Mutations in a nanobody modelled against a UPF0033 domain protein

The target was a UPF0033 domain-containing protein from Piscirickettsiaceae, with this sequence: MTPTDNTDQNANPLFVDARGLKCPMPVIKLQQAIRQLKNGSEIASKTSRDTCQIIMACTDAGAPKDIESWCRVNRHTFLGCEPADDGYQCRIEVTL

The starting binder was a 112-residue nanobody: EVQLVESGGGLVQAGGSLRLSCVASGISISDQILAWYRQPPGNERDWVATILVEKPYYADSVKGRFTVSRDNAKNTLYLQMNSLEPEDTATYYCWDVDNDIWGQGTLVTVSS

Predicted structure:
């Protein structure tokens, strides 16, 4: 189903840096980023964009589970969390 | 039309207890990240506690003494404060993080 997809909808994930933050602060920062993303989407709503991805860097070992739990309750898609050099990178898909 | 209203503050002796309430109107708090902050006299607002989904988090200075909870049926966030110390004196604010809405605050004064 890729030929009809407009990659602009998912082409440039938003990066959120929550390294050094203890829980629950990474999730709070994620929520704030989503709010700002939705406000920016208001300006770009003419393009019919309906999803955006967020990559979140975090170091607190509790953050991946908190992010997953919060995404579930708020109906965001938790795509996964992978180890990185200094912690974790979590990928989230937000419906606008 | 959306607002958070704190109550339950007052004067209490050191070692005493208070329960703060934050009643939401115009929104449901059931899915929200909800937090308590406090502003000591002459200082900046400091984080106190957060409830994320059903998991509570606390600042080190209040851990073991304060309990945050949420009653979805009453659309109310609570902060139970036990073993109060003079250093807990502050105006306490609730914050709905997802909606970015603050209450007006309730003053807690702990006398020695």

The target's site comprised a loop bearing Cys23 and Pro24 and helical stretches from Met25 to Arg35 and Lys65 to Asn74. Numbering ran sequentially along each chain, not by an antibody scheme. All structures and binding outcomes here were computed, not measured. Each candidate was compared with the parent, the best design up to that point.

Arginine in place of the binder's Leu52, in CDR2, was expected to weaken binding greatly. Leucine had packed against target Val27 and Trp70, whereas the candidate had no reliable pose. A long, charged side chain probably suited this nonpolar patch poorly.

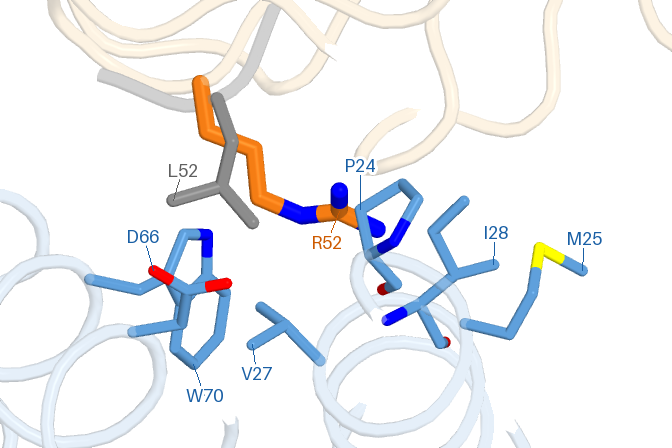
Arginine at binder position 52, laid onto the parent's pose near target Val27 and Trp70, with the old side chain gray, the new one orange and target residues blue. In every panel, a dashed line is a polar contact in that particular model; some don't hold up in repeat predictions, and the text doesn't count them.

The next candidate had phenylalanine in place of both Ile33 (CDR1) and Leu52, with glutamate in place of Asp98 and glutamine in place of Asp100 (both CDR3). Together these sharply worsened predicted binding. Ile33 had rested on target Ile28, Gln31 and Trp70, and the aspartates had engaged target Gln31 and Arg35. No dependable complex emerged, and no single mutation could be blamed.

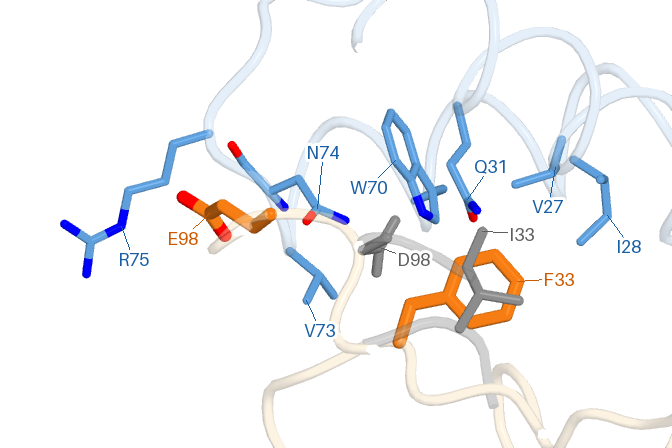
Phenylalanine 33 and glutamate 98 of the binder near target Ile28, Gln31 and Trp70.

One change was then made, arginine in place of Asp98, and the computed outcome was an improvement. The backbone hydrogen bonds from this position to target Gln31 and Arg35 were lost, but arginine still packed on Gln31 and formed a hydrogen bond to target Asn74. Binder Leu52 also gained contact with target Asp66. Longer reach plausibly helped, and this candidate became the parent.

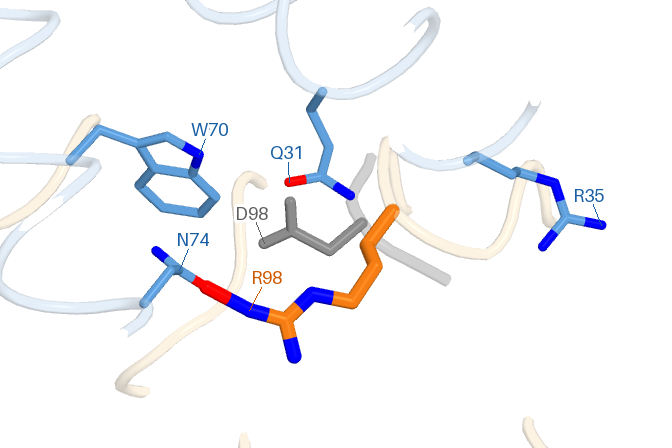
Arginine at binder position 98 with target Gln31, Arg35, Trp70 and Asn74.

With isoleucine in place of Leu52, histidine in place of Tyr57 (CDR2), leucine in place of Val97 and glycine in place of Asn99 (both CDR3), the modelled binder held the target far less well. Tyr57 had covered target Cys23 and Pro24 and hydrogen-bonded to Asp66, Val97 had lain against target Ile28 and Gln31, and the Asn99 backbone had bonded to target Arg35. Without a credible pose, the cause remained unresolved.

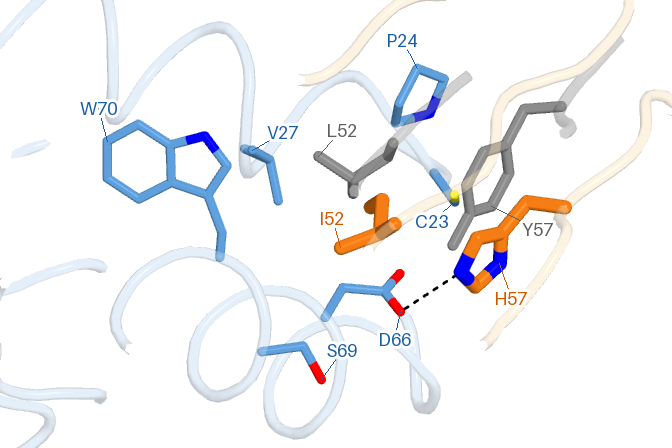
Isoleucine 52 and histidine 57 of the binder near target Pro24, Val27, Asp66 and Trp70.

Binding was examined for tyrosine in place of Asn99, and the prediction was parity with the parent, which was retained. The backbone hydrogen bond to target Arg35 gave way to a glancing contact, suggesting that this bond contributed little.

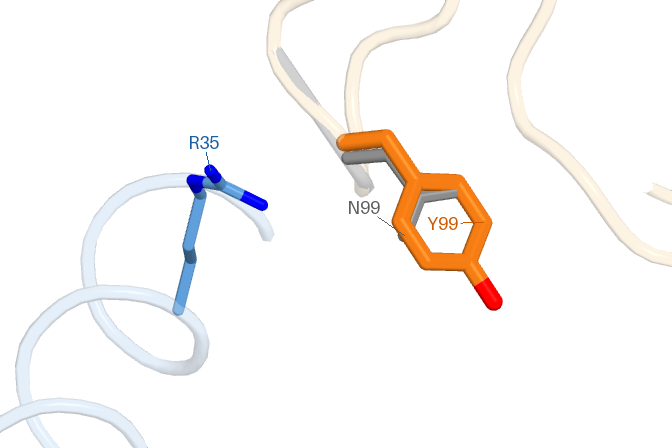
Tyrosine at binder position 99 beside target Arg35.

According to the prediction, proline in place of Leu52 with tyrosine in place of Arg98 made the binder much worse at holding the target. The complex could not be modelled with confidence. Proline may have distorted CDR2 and lost leucine's packing, but its effect was inseparable from that of tyrosine.

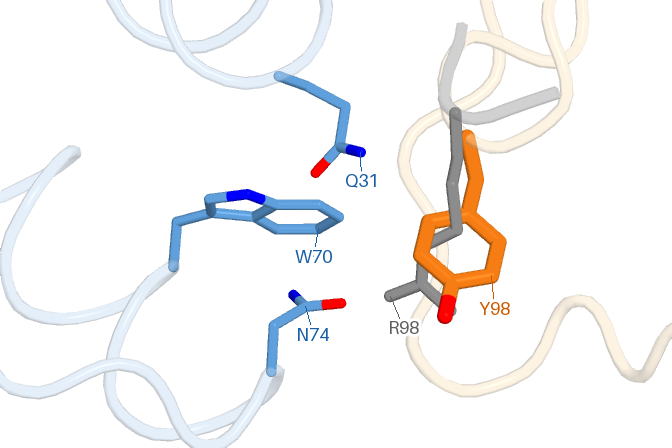
Tyrosine at binder position 98, laid onto the parent's pose near target Gln31, Trp70 and Asn74.

Leucine in place of Asp31 (CDR1), alanine in place of Leu52, isoleucine in place of Tyr57 and leucine in place of Arg98 were together expected to weaken binding severely. Asp31 had only grazed the target, but the other mutations removed hydrogen-bonding side chains or trimmed nonpolar packing. Any of these might explain the absence of a reliable pose.

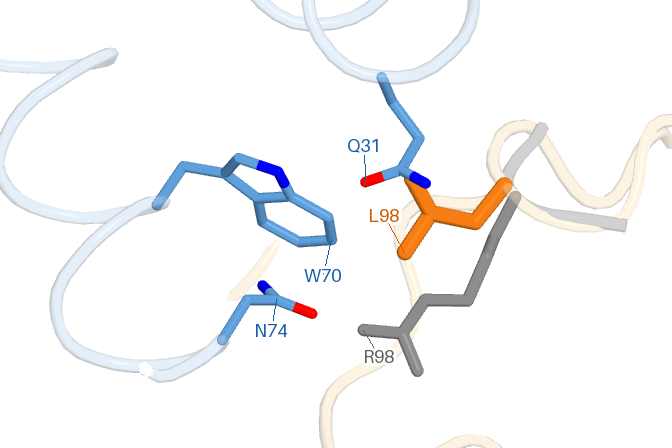
Leucine at binder position 98, laid onto the parent's pose near target Gln31, Trp70 and Asn74.

Threonine in place of Asp31 left predicted binding essentially unchanged and was not adopted. Aspartate had brushed target Trp70, Val73 and Asn74, and threonine brushed only Asn74, as befitted a peripheral position.

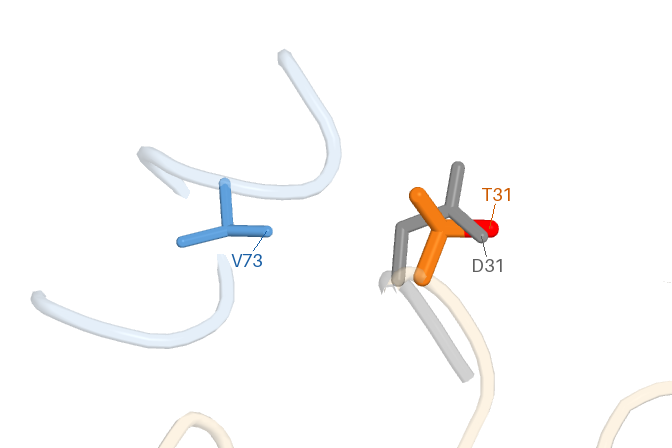
Threonine at binder position 31 near target Val73.

Leucine was next put in place of Tyr57, and the computed outcome was a steep decline. No trustworthy pose remained. Leucine offered neither a flat ring for target Cys23 and Pro24 nor a hydroxyl for Asp66, and either loss could have mattered.

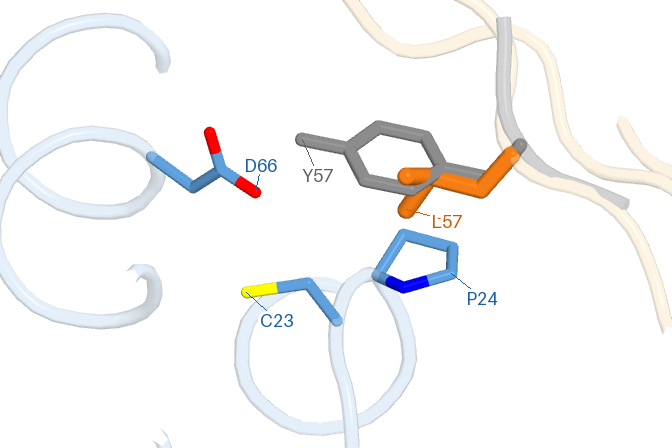
Leucine at binder position 57, laid onto the parent's pose near target Cys23, Pro24 and Asp66.

The candidate with asparagine in place of Gln32 (CDR1), leucine in place of both Ile33 and Val53 (CDR2), and phenylalanine in place of Arg98 was predicted to bind better. Phe98 gave up the hydrogen bond to target Asn74 but packed on Gln31, Trp70 and Asn74. Leu33 kept target Ile28 and Trp70 while losing Val27, Leu53 retained target Ser69, Trp70 and Val73, and position 32 lost its faint contact with Trp70. Aromatic packing was a plausible benefit, although no mutation was isolated. All four were carried forward.

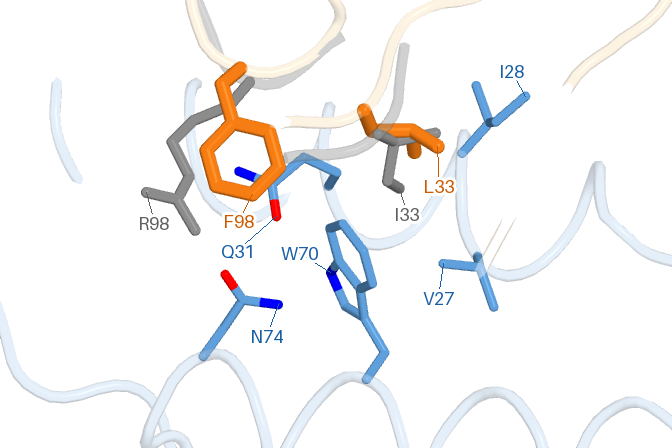
Phenylalanine 98 and leucine 33 of the binder with target Ile28, Gln31, Trp70 and Asn74.

For asparagine in place of Asp31 with leucine in place of Pro56 (CDR2), the modelled result was a gain over the parent. Neither position contacted the target steadily, before or after. Elsewhere, binder Lys55 gained a salt bridge to target Asp66, while binder Leu52 lost target Pro24 and binder Asp60 lost its salt bridge to target Lys22. These shifts did not clearly explain the gain. Both mutations entered the parent.

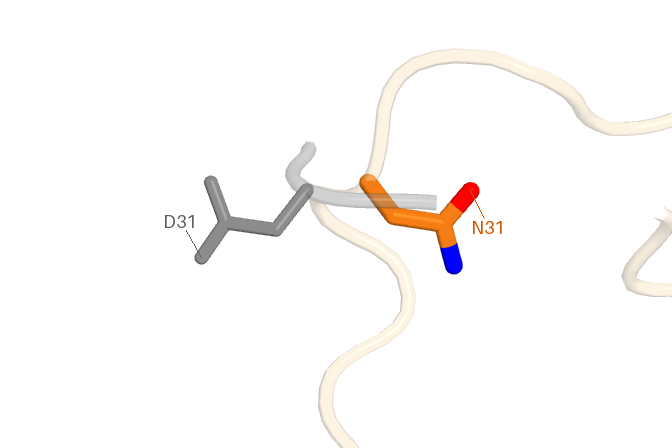
Asparagine at binder position 31, with no target residue close enough to be drawn.

According to the prediction, methionine in place of Thr50 (CDR2) made the binder far worse at holding the target. Methionine preserved the contact with target Pro24 and reached Ile28, but binder Leu33 lost its own contact with Ile28. The larger side chain seemed to crowd out a neighbour.

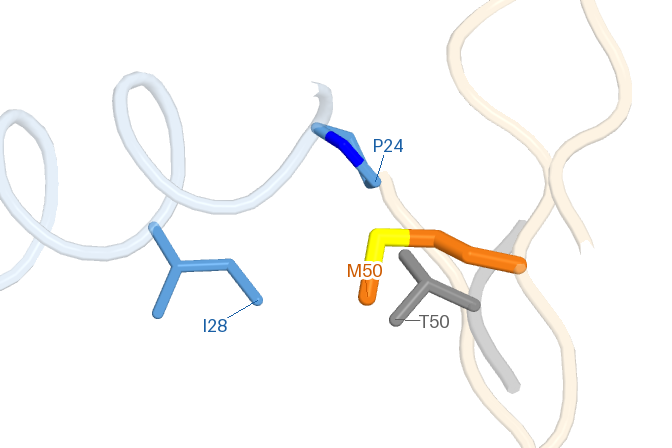
Methionine at binder position 50 with target Pro24 and Ile28.

Tryptophan in place of Thr50 with glutamate in place of Phe98 was expected to weaken binding greatly. No convincing pose was found. Tryptophan may have overfilled the space beside target Pro24, while glutamate removed the ring that had lain against target Gln31 and Trp70.

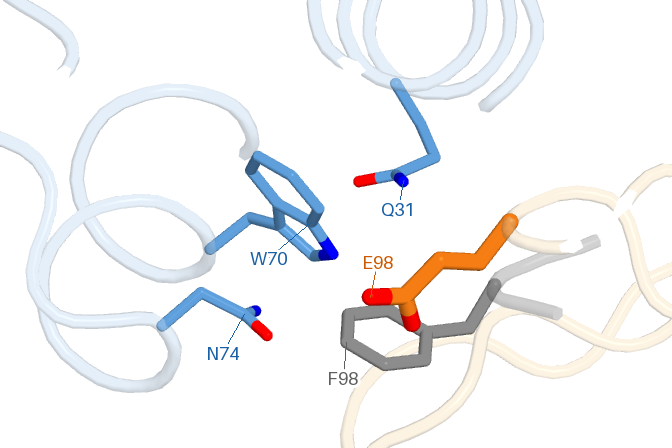
Glutamate at binder position 98 near target Gln31, Trp70 and Asn74.

Isoleucine in place of Leu52, this time alone, sharply worsened predicted binding. It still touched target Val27 and Trp70 but exchanged Asp66 for Pro24. Since the two residues are isomers, the result suggested that shape mattered here as well as nonpolar character.

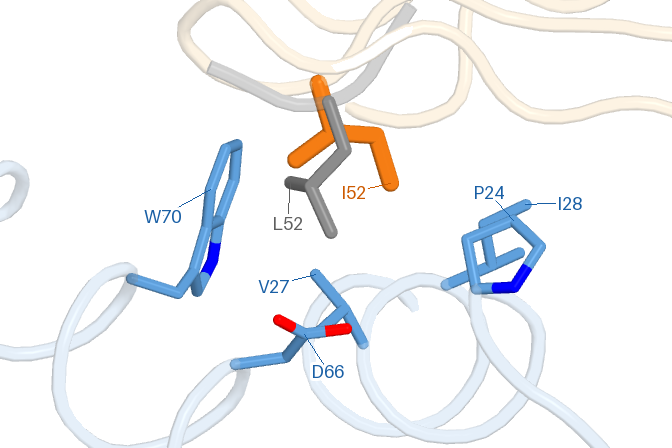
Isoleucine at binder position 52 with target Pro24, Val27, Asp66 and Trp70.

Valine was put in place of Leu52 and leucine in place of Tyr57, and the computed outcome was a large decline. The pose became uncertain, as it had earlier with Leu57 alone, so the effect of the shorter valine could not be judged.

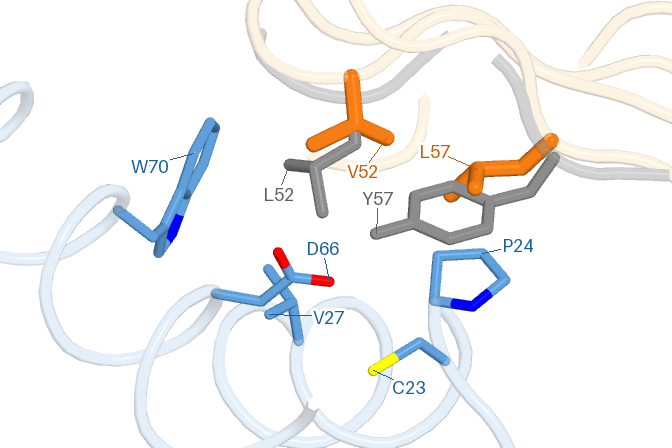
Valine 52 and leucine 57 of the binder, laid onto the parent's pose near target Pro24, Val27, Asp66 and Trp70.

With methionine in place of Tyr57, the binder was predicted to hold the target far less well. Again no reliable pose emerged. A flexible nonpolar chain apparently could not substitute for tyrosine's packing on target Cys23 and Pro24 and its hydrogen bond to Asp66.

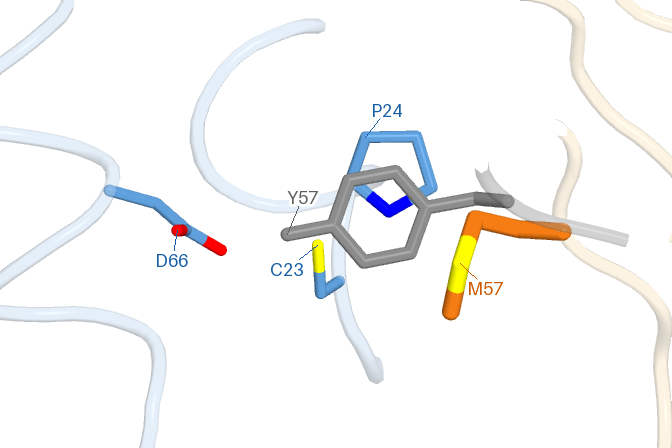
Methionine at binder position 57 near target Cys23, Pro24 and Asp66.

The best design overall carried Asn31, Asn32, Leu33, Leu53, Leu56 and Phe98. It had a confidently modelled interface and was predicted to bind far better than the start. Its sequence was: EVQLVESGGGLVQAGGSLRLSCVASGISISNNLLAWYRQPPGNERDWVATILLEKLYYADSVKGRFTVSRDNAKNTLYLQMNSLEPEDTATYYCWDVFNDIWGQGTLVTVSS

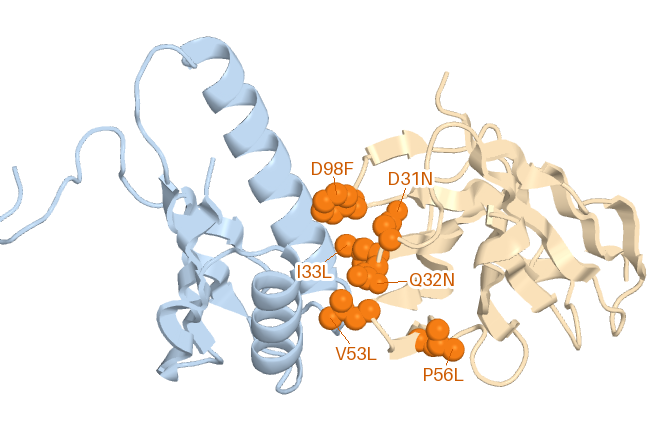
The final complex, with the target pale blue, the binder pale orange and side chains that differ from the start as orange spheres.

The predictions favored close-fitting nonpolar contact around target Val27, Ile28 and Trp70, bordered by polar bonds to Asp66 and Arg35. In the binder, they favored leucine at 52, tyrosine at 57 and the small threonine at 50, the last two meeting target Pro24 alongside framework Trp47. Leu33, Leu53, Trp95 and Val97 supplied further packing on the helices, Lys55 paired with target Asp66, and Asp100 lay against target Arg35. Position 98 did well with a larger side chain reaching from target Gln31 toward Asn74 or Trp70, either arginine or, alongside other mutations, phenylalanine. Positions 31 and 99 tolerated change. The predictions argued against bulk at 50, positive charge or even the isomeric isoleucine at 52, and aliphatic replacements for the tyrosine at 57.